Client: The target is [Ribosomal protein bS18]-alanine N-acetyltransferase, and the site mixes greasy strand surfaces with glutamates and arginines. How does an antibody Fv cover the former while accommodating both charges?

Target sequence: MRPAIRPAVAADLDAVSGLDAACFGAEAWSTVSWSSEFARADRVILVADEGDVVGYVVLLVPPVEVDVVELLRIAVRPEERRTGIGRQLMAAALERCAGRTVLLEVAAGNESAIALYGGYGFEQISRRRGYYAGGEDAVIMRWRETA

Starting Fv: VH: EVQLVQSGAEVKKPGASVKVSCKASGYTSRFQITYWVRQAPGQGLEWIGEIYLRTGRANFNEKFKSRATLTVDTSTSTAYLELSSLRSEDTAVYYCARFLIYTYWGQGTLVTVSS VL: DIQMTQSPSSLSASVGDRVTITCKASQNINNFLAWFQQKPGKAPKGLIRSASSLESGVPSRFSGSGSGTDFTLTISSLQPEDFATYYCQQHFSTPFTFGQGTKVEIK

Structure prediction before any mutation:
Amino acid sequence: MRPAIRPAVAADLDAVSGLDAACFGAEAWSTVSWSSEFARADRVILVADEGDVVGYVVLLVPPVEVDVVELLRIAVRPEERRTGIGRQLMAAALERCAGRTVLLEVAAGNESAIALYGGYGFEQISRRRGYYAGGEDAVIMRWRETA
Amino acid sequence: EVQLVQSGAEVKKPGASVKVSCKASGYTSRFQITYWVRQAPGQGLEWIGEIYLRTGRANFNEKFKSRATLTVDTSTSTAYLELSSLRSEDTAVYYCARFLIYTYWGQGTLVTVSS
Amino acid sequence: DIQMTQSPSSLSASVGDRVTITCKASQNINNFLAWFQQKPGKAPKGLIRSASSLESGVPSRFSGSGSGTDFTLTISSLQPEDFATYYCQQHFSTPFTFGQGTKVEIK
Repeated sequence: MRPAIRPAVAADLDAVSGLDAACFGAEAWSTVSWSSEFARADRVILVADEGDVVGYVVLLVPPVEVDVVELLRIAVRPEERRTGIGRQLMAAALERCAGRTVLLEVAAGNESAIALYGGYGFEQISRRRGYYAGGEDAVIMRWRETA
Repeated sequence: EVQLVQSGAEVKKPGASVKVSCKASGYTSRFQITYWVRQAPGQGLEWIGEIYLRTGRANFNEKFKSRATLTVDTSTSTAYLELSSLRSEDTAVYYCARFLIYTYWGQGTLVTVSS
Repeated sequence: DIQMTQSPSSLSASVGDRVTITCKASQNINNFLAWFQQKPGKAPKGLIRSASSLESGVPSRFSGSGSGTDFTLTISSLQPEDFATYYCQQHFSTPFTFGQGTKVEIK
């Protein structure tokens, strides 16, 4: 069954939070953080729905006069990876950002994620030394729709 | 659209401390960095340090690391530089800047250190 | 620390001239290079980011090029309002050092 990419609703919170914990372990956002994300008017949360939530993406989308949108998190259930769900989520997210720049952060040692984002058209624009609590660097990547 | 407004000029004696504020108006990205830069009279620009808005973590030019403290108050969109044990060579205009996709600079804060 | 060396330290040019300022890094900084304009008594103003990307509102006569260690700021047709000091700054590794500046004077 092909997943439907749709806006998240309040009822999705527990499913998204649970998926995040399964995907990120110690790096997962807390339930309090997820409640805050679902409550914020400047958030766009999309889910991939196959009868249950198998992926999500979170955007921080400011008022239209602000040129920068932030991709805060994207995840796909591990057993659903390599099925195109991540690409469908990213395509839907970037479609909502036409005409604006999208930024994300990723651990500098996460070469596979960096390469994956490069495949979506993101390019590295910055490296942030000691960005994470453990002293790990971050890479900031940018997407902008090409003419 | 983003404006950075800094606190007013300060006159300090050697050995004192100064705290310069930098308030942002408009939208603040979670990926924003506040940089602090100074410029002594007739001199070039010197990078002091940076603080990440998202994590509150800071990096410093080693020259300032023992004397500088950087903080942010996200509820007021204000960043702070505190510089202690002031010397006459610390006389400068102190700038805050936000650097991500676009660069925004505060108007500068003159700090004069004289006995 | 990464040293940034600008050339020339100063120059005089006529309105309409093509002006080129160079900036050399002591090590590879990829494209993590910004250019700033500072007029007397004013805060710096961003011109170029990522070596070649023009900041919003910056006239198209300004352009940046280069990668690695050698970078160039070009003003294709100098205007009277371009009288200023120009700085490069690397954003590759902390401390994010500046070049010493290039003062551009209009004849």

Consultant: We can compare mutations round by round against the current lead. Every structure and effect here comes from a computational model, not from measurement. HC and LC mark the antibody's heavy and light chains, each numbered sequentially.

Client: Round 1 makes HC Phe31→Ile, HC Tyr102→Asn and LC Phe92→Asn. What happens?

Consultant: The variant comes out ahead in the prediction and becomes the lead. HC Ile31 keeps the backbone hydrogen bond to target Arg128 and the packing on Glu70, Leu103 and Glu105, trading Leu104 for Ile140. The other positions make no lasting contact before or after. A branched aliphatic may suit these strands, though its effect isn't isolated.

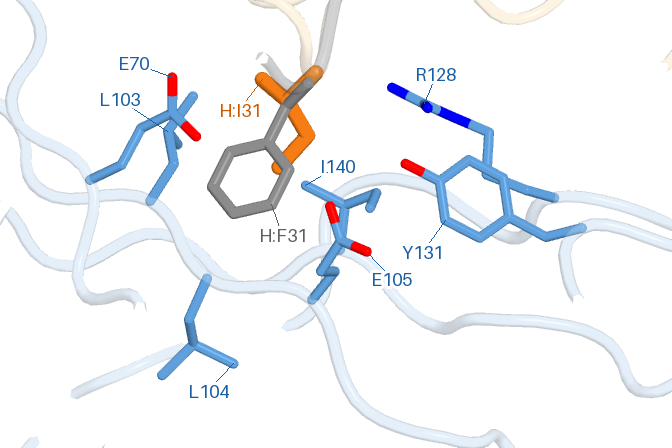
HC Phe31→Ile by target Glu70, Leu103 and Ile140, with the old side chain gray, the new orange and the target blue. Here and below, any dashes link polar atoms that lie close in one sampled model; the text follows the consensus of the predictions, so the two can differ.

Client: And HC Arg54→Asn with LC Ser50→Gly?

Consultant: That pair is expected to reduce affinity. HC Asn54 hydrogen-bonds to target Tyr131 but gives up arginine's packing and its salt bridge to Glu105, the probable cost. LC Gly50 loses a faint touch on target Ile125.

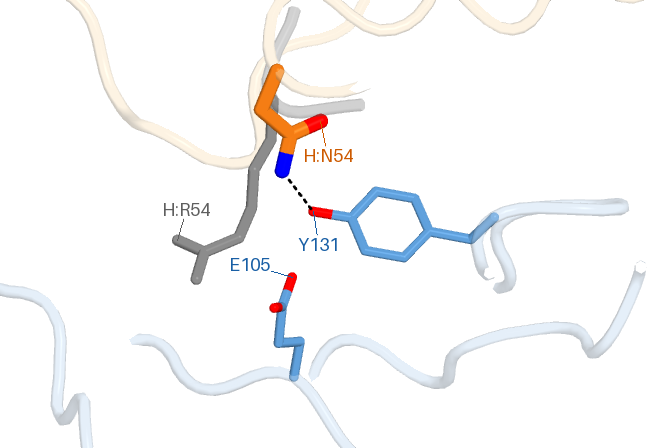
HC Arg54→Asn with target Glu105 and Tyr131.

Client: Round 3 tries HC Ser29→Asp and HC Tyr52→Ser.

Consultant: It falls far behind in the prediction. HC Asp29 replaces a hydrogen bond to target Glu70 with a likely repulsion between carboxylates. HC Ser52 still reaches target Tyr131, but loses the ring's packing on Arg128 and the hydrogen bond to Arg129's backbone.

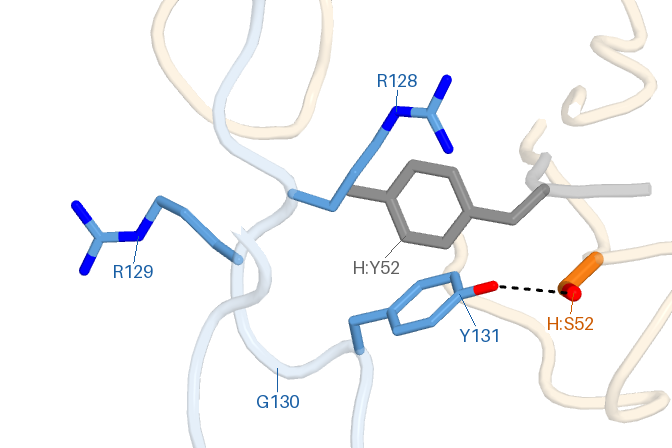
HC Tyr52→Ser with target Arg128, Arg129 and Tyr131.

Client: What about HC Ile31→Tyr, HC Gln32→Ala and HC Thr55→Met?

Consultant: By the model, this is less likely to bind. HC Tyr31 swaps target Ile140 for Leu104, resembling the original phenylalanine. HC Ala32 no longer grazes target Arg128, while HC Met55 keeps threonine's contact with Tyr131. HC Arg54 also loses packing, so the larger side chains may disturb their neighbor.

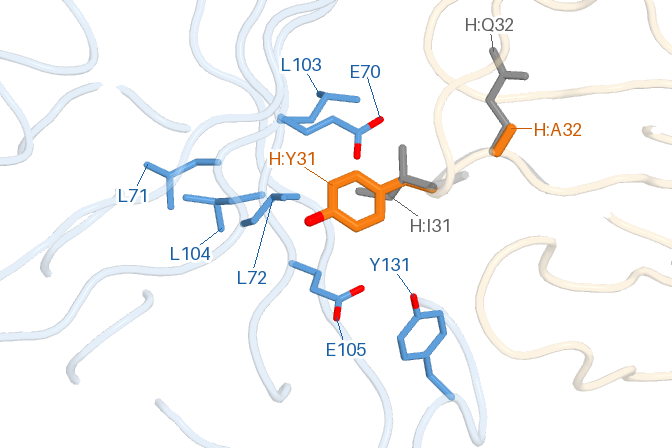
HC Ile31→Tyr and Gln32→Ala near target Glu70, Leu103 and Glu105.

Client: Next, HC Ile33→Arg, HC Tyr52→Gly and HC Ile101→Thr.

Consultant: Expected affinity drops sharply, and the model cannot place the antibody reliably. In the lead, HC Ile33 and Tyr52 rest on target Arg128, and HC Ile101 on Thr101 and Arg142. Adding a positive charge beside Arg128 while stripping away nonpolar surface could explain it.

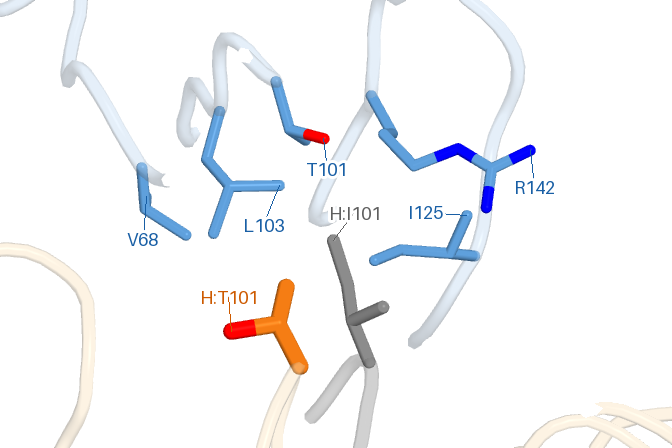
HC Ile101→Thr with target Thr101, Leu103 and Arg142.

Client: Round 6 combines HC Tyr27→Lys, HC Arg54→Leu and LC Ser50→Ala.

Consultant: It lands far behind in the prediction, with no dependable binding geometry. The mutations remove the HC ring lying on target Pro62 and Val66, and the HC charge paired with Glu105. Both plausibly matter more than LC Ser50's glancing contact with target Ile125.

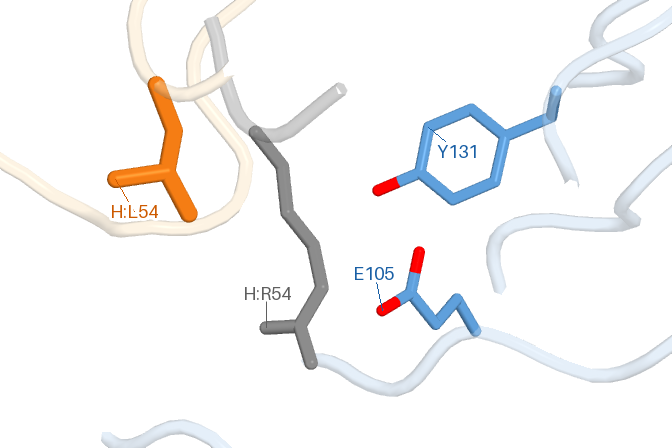
HC Arg54→Leu with target Glu105 and Tyr131.

Client: How do HC Arg30→Lys and LC Thr94→Leu fare?

Consultant: They are expected to enhance affinity, and both carry forward. HC Arg30 sits near the like-charged target Arg43, whereas lysine just brushes Glu70. LC Leu94 packs against target Arg129, which threonine only skims, and LC Asn92 gains a backbone hydrogen bond there. Less repulsion or better cover of arginine's hydrocarbon stem could be responsible.

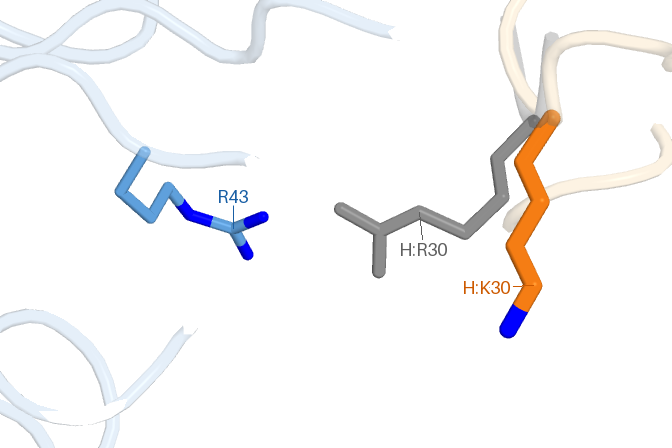
HC Arg30→Lys with target Arg43.

Client: Round 8 brings HC Ser29→Tyr and HC Leu100→Phe.

Consultant: The model rates this less likely to bind. HC Tyr29 trades the hydrogen bond to target Glu70 for one to Val68's backbone, and packs on Val66, Val68 and Glu70. HC Phe100 extends beyond target Leu103 to Ile125 and Ile140. HC Ile31 slips off target Glu105 and HC Lys30 approaches Arg43, but the broader contacts offer no clear explanation.

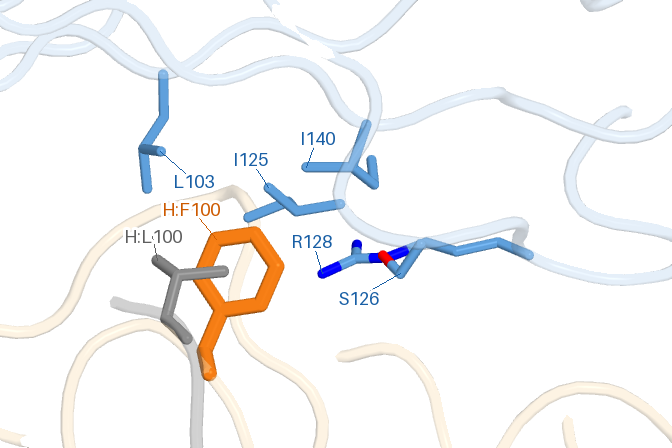
HC Leu100→Phe with target Leu103, Ile125 and Ile140.

Client: And HC Arg54→Gln, HC Arg57→Lys and HC Leu100→Tyr?

Consultant: A large loss of affinity is predicted, and the complex is too uncertain to read. In the current lead, HC Arg54 bridges target Glu70 and Glu105, which neutral glutamine cannot do ionically. HC Arg57 hydrogen-bonds to target Tyr131's backbone, and HC Leu100 covers Leu103. Any of these substitutions could contribute.

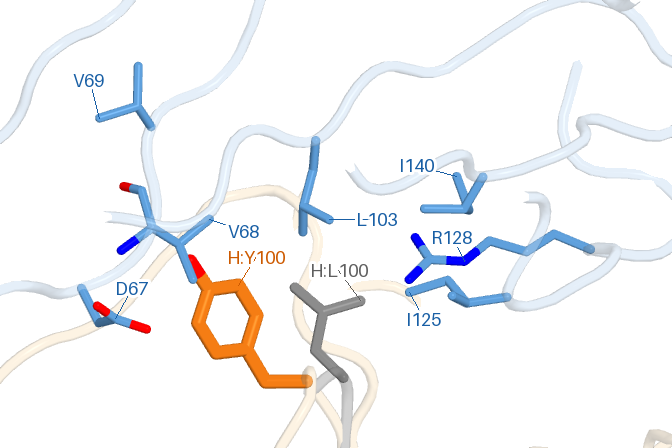
HC Leu100→Tyr overlaid on the lead's pose, near target Val68, Leu103 and Ile125.

Client: Round 10 makes LC Phe32→Ala and LC Ser50→Val.

Consultant: This comes out behind in the prediction. LC Phe32 lies across target Gln124 and Ile125, and alanine loses that contact. LC Val50 only skims those residues, apparently too little to compensate.

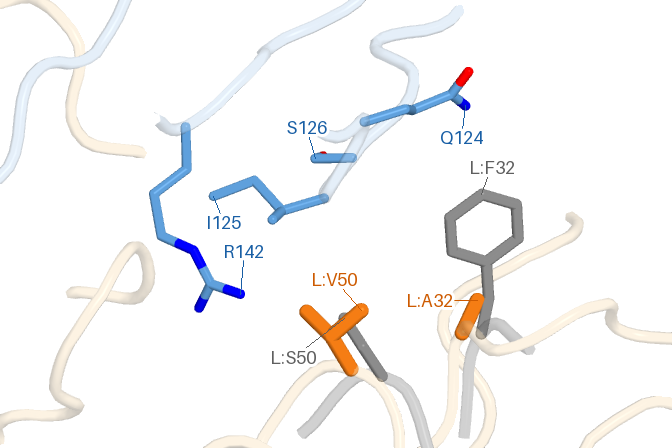
LC Phe32→Ala and Ser50→Val with target Gln124 and Ile125.

Client: What of HC Asn59→Gln, LC Ser50→Leu and LC Ser53→Asp?

Consultant: That design is more likely to bind, by the model, and takes over as lead. HC Gln59 keeps the hydrogen bond to target Arg129's backbone and adds packing. LC Leu50 settles onto target Ile125, perhaps through reach that smaller residues lack. LC Asp53 turns a light touch on target Arg142 into a salt bridge, despite nearby Glu123. HC Ile101 also picks up target Leu103. The credit can't be divided.

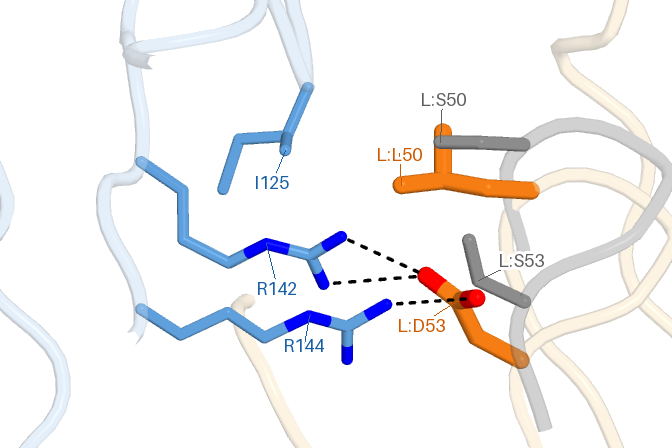
LC Ser53→Asp and Ser50→Leu with target Ile125, Arg142 and Arg144.

Client: Round 12 has HC Arg57→Val, LC Phe32→Leu and LC Leu94→Phe.

Consultant: It is expected to reduce affinity greatly. HC Val57 loses the hydrogen bond to target Tyr131's backbone and the packing on Ala133. LC Leu32 fails to hold target Gln124 and Ile125. LC Phe94 still rests on target Arg129, so the other mutations look more suspect.

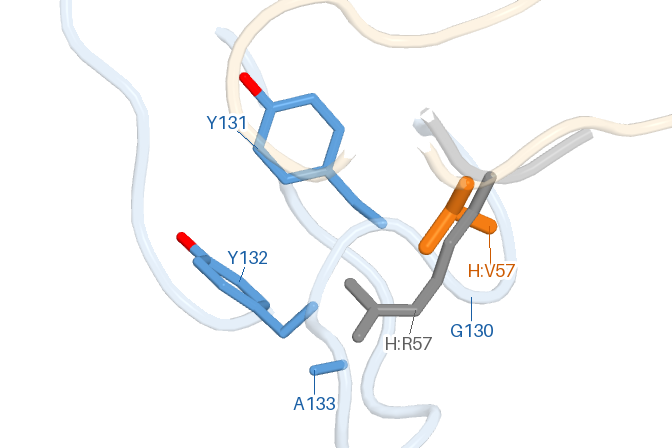
HC Arg57→Val with target Gly130, Tyr131 and Ala133.

Client: Then HC Tyr52→Arg, HC Arg54→Lys and HC Ile101→Val?

Consultant: The prediction puts it far behind, without a trustworthy pose. HC Arg52 would bring positive charge to where tyrosine lies on target Arg128 and Arg129. HC Lys54 keeps its charge but lacks the forked group that may help span target Glu70 and Glu105. HC Val101 offers less surface to target Thr101, Leu103 and Arg142.

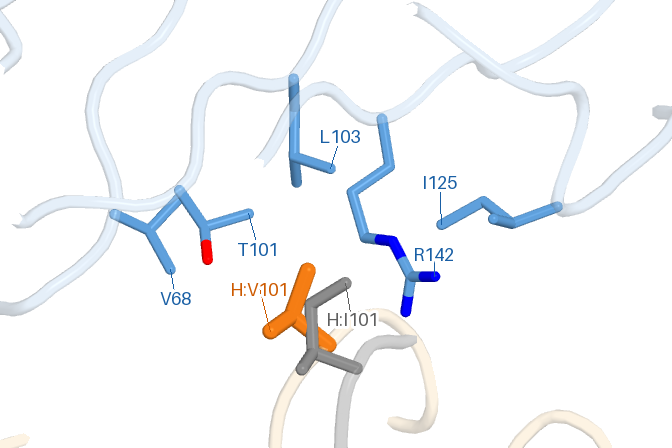
HC Ile101→Val with target Thr101, Leu103 and Arg142.

Client: How about HC Tyr52→Phe, HC Ile101→Phe and LC Leu94→Val?

Consultant: This is much less likely to bind, according to the model, which settles on no convincing arrangement. HC Phe52 lacks the hydroxyl that can bond to target Arg129's backbone, and LC Val94 has less reach toward that residue. HC Phe101 changes the shape presented to target Leu103 and Arg142. The cause remains unresolved.

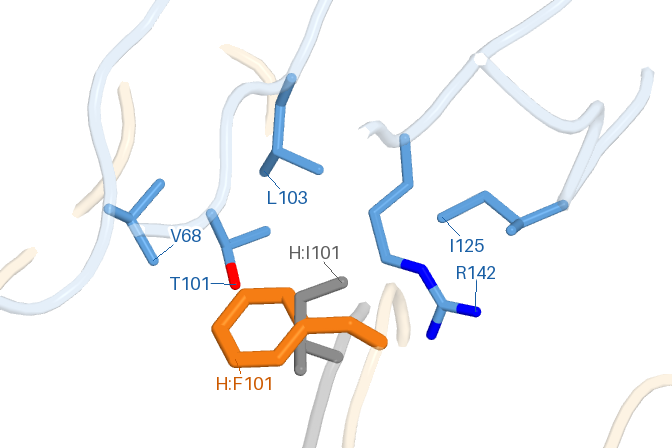
HC Ile101→Phe with target Thr101, Leu103 and Arg142.

Client: Round 15 pairs HC Ile101→Tyr with LC Phe32→Arg.

Consultant: Expected affinity goes down. HC Tyr101 adds packing on target Val68 and Ile125 and hydrogen bonds to Arg142 and Arg144. LC Arg32 keeps target Ile125 and bonds to its backbone, but leaves Gln124. Meanwhile HC Arg54 loses its salt bridge to target Glu70, which may help offset those gains.

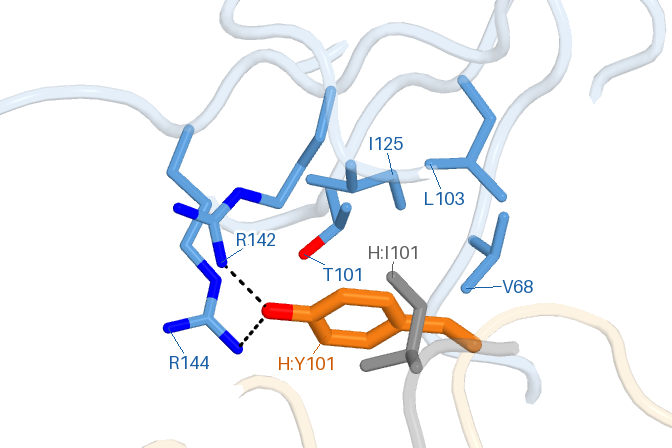
HC Ile101→Tyr with target Val68, Ile125, Arg142 and Arg144.

Client: Which design is best overall?

Consultant: The round 11 lead, which also carries the mutations of rounds 1 and 7. It comes out far ahead of the start in the prediction, with a confidently modelled interface.

Final Fv: VH: EVQLVQSGAEVKKPGASVKVSCKASGYTSKIQITYWVRQAPGQGLEWIGEIYLRTGRAQFNEKFKSRATLTVDTSTSTAYLELSSLRSEDTAVYYCARFLINTYWGQGTLVTVSS VL: DIQMTQSPSSLSASVGDRVTITCKASQNINNFLAWFQQKPGKAPKGLIRLASDLESGVPSRFSGSGSGTDFTLTISSLQPEDFATYYCQQHNSLPFTFGQGTKVEIK

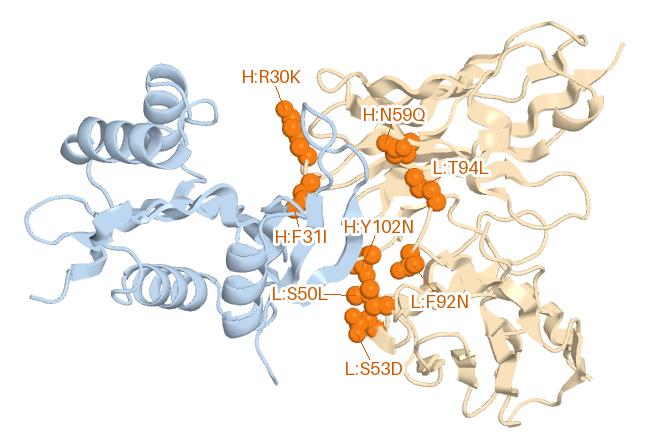
The whole final complex, with the target pale blue, the binder pale orange and side chains that differ from the start as orange spheres.

Client: So what does this target want from a binder?

Consultant: The predictions favor aliphatic side chains on the target's strands: HC Ile31, Leu100 and Ile101 around Leu103, and LC Leu50 on Ile125. They favor rings at HC Tyr27, over target Pro62 and Val66, and LC Phe32, over Gln124 and Ile125. Charges are best matched locally, with HC Arg54 facing target Glu70 and Glu105, and LC Asp53 facing Arg142.

The target's stretch from Arg128 to Ala133 appears to want packing plus hydrogen bonds to its backbone, supplied by HC Tyr52, Arg57 and Gln59, with further cover from HC Ile33 and LC Leu94.

The model disfavors designs that replace HC Tyr52, Arg54, Arg57 or LC Phe32, put an acid beside target Glu70, or install rings at HC 100 or 101, even where contacts broaden. Since mutations always come in groups here, each single-position preference remains an inference.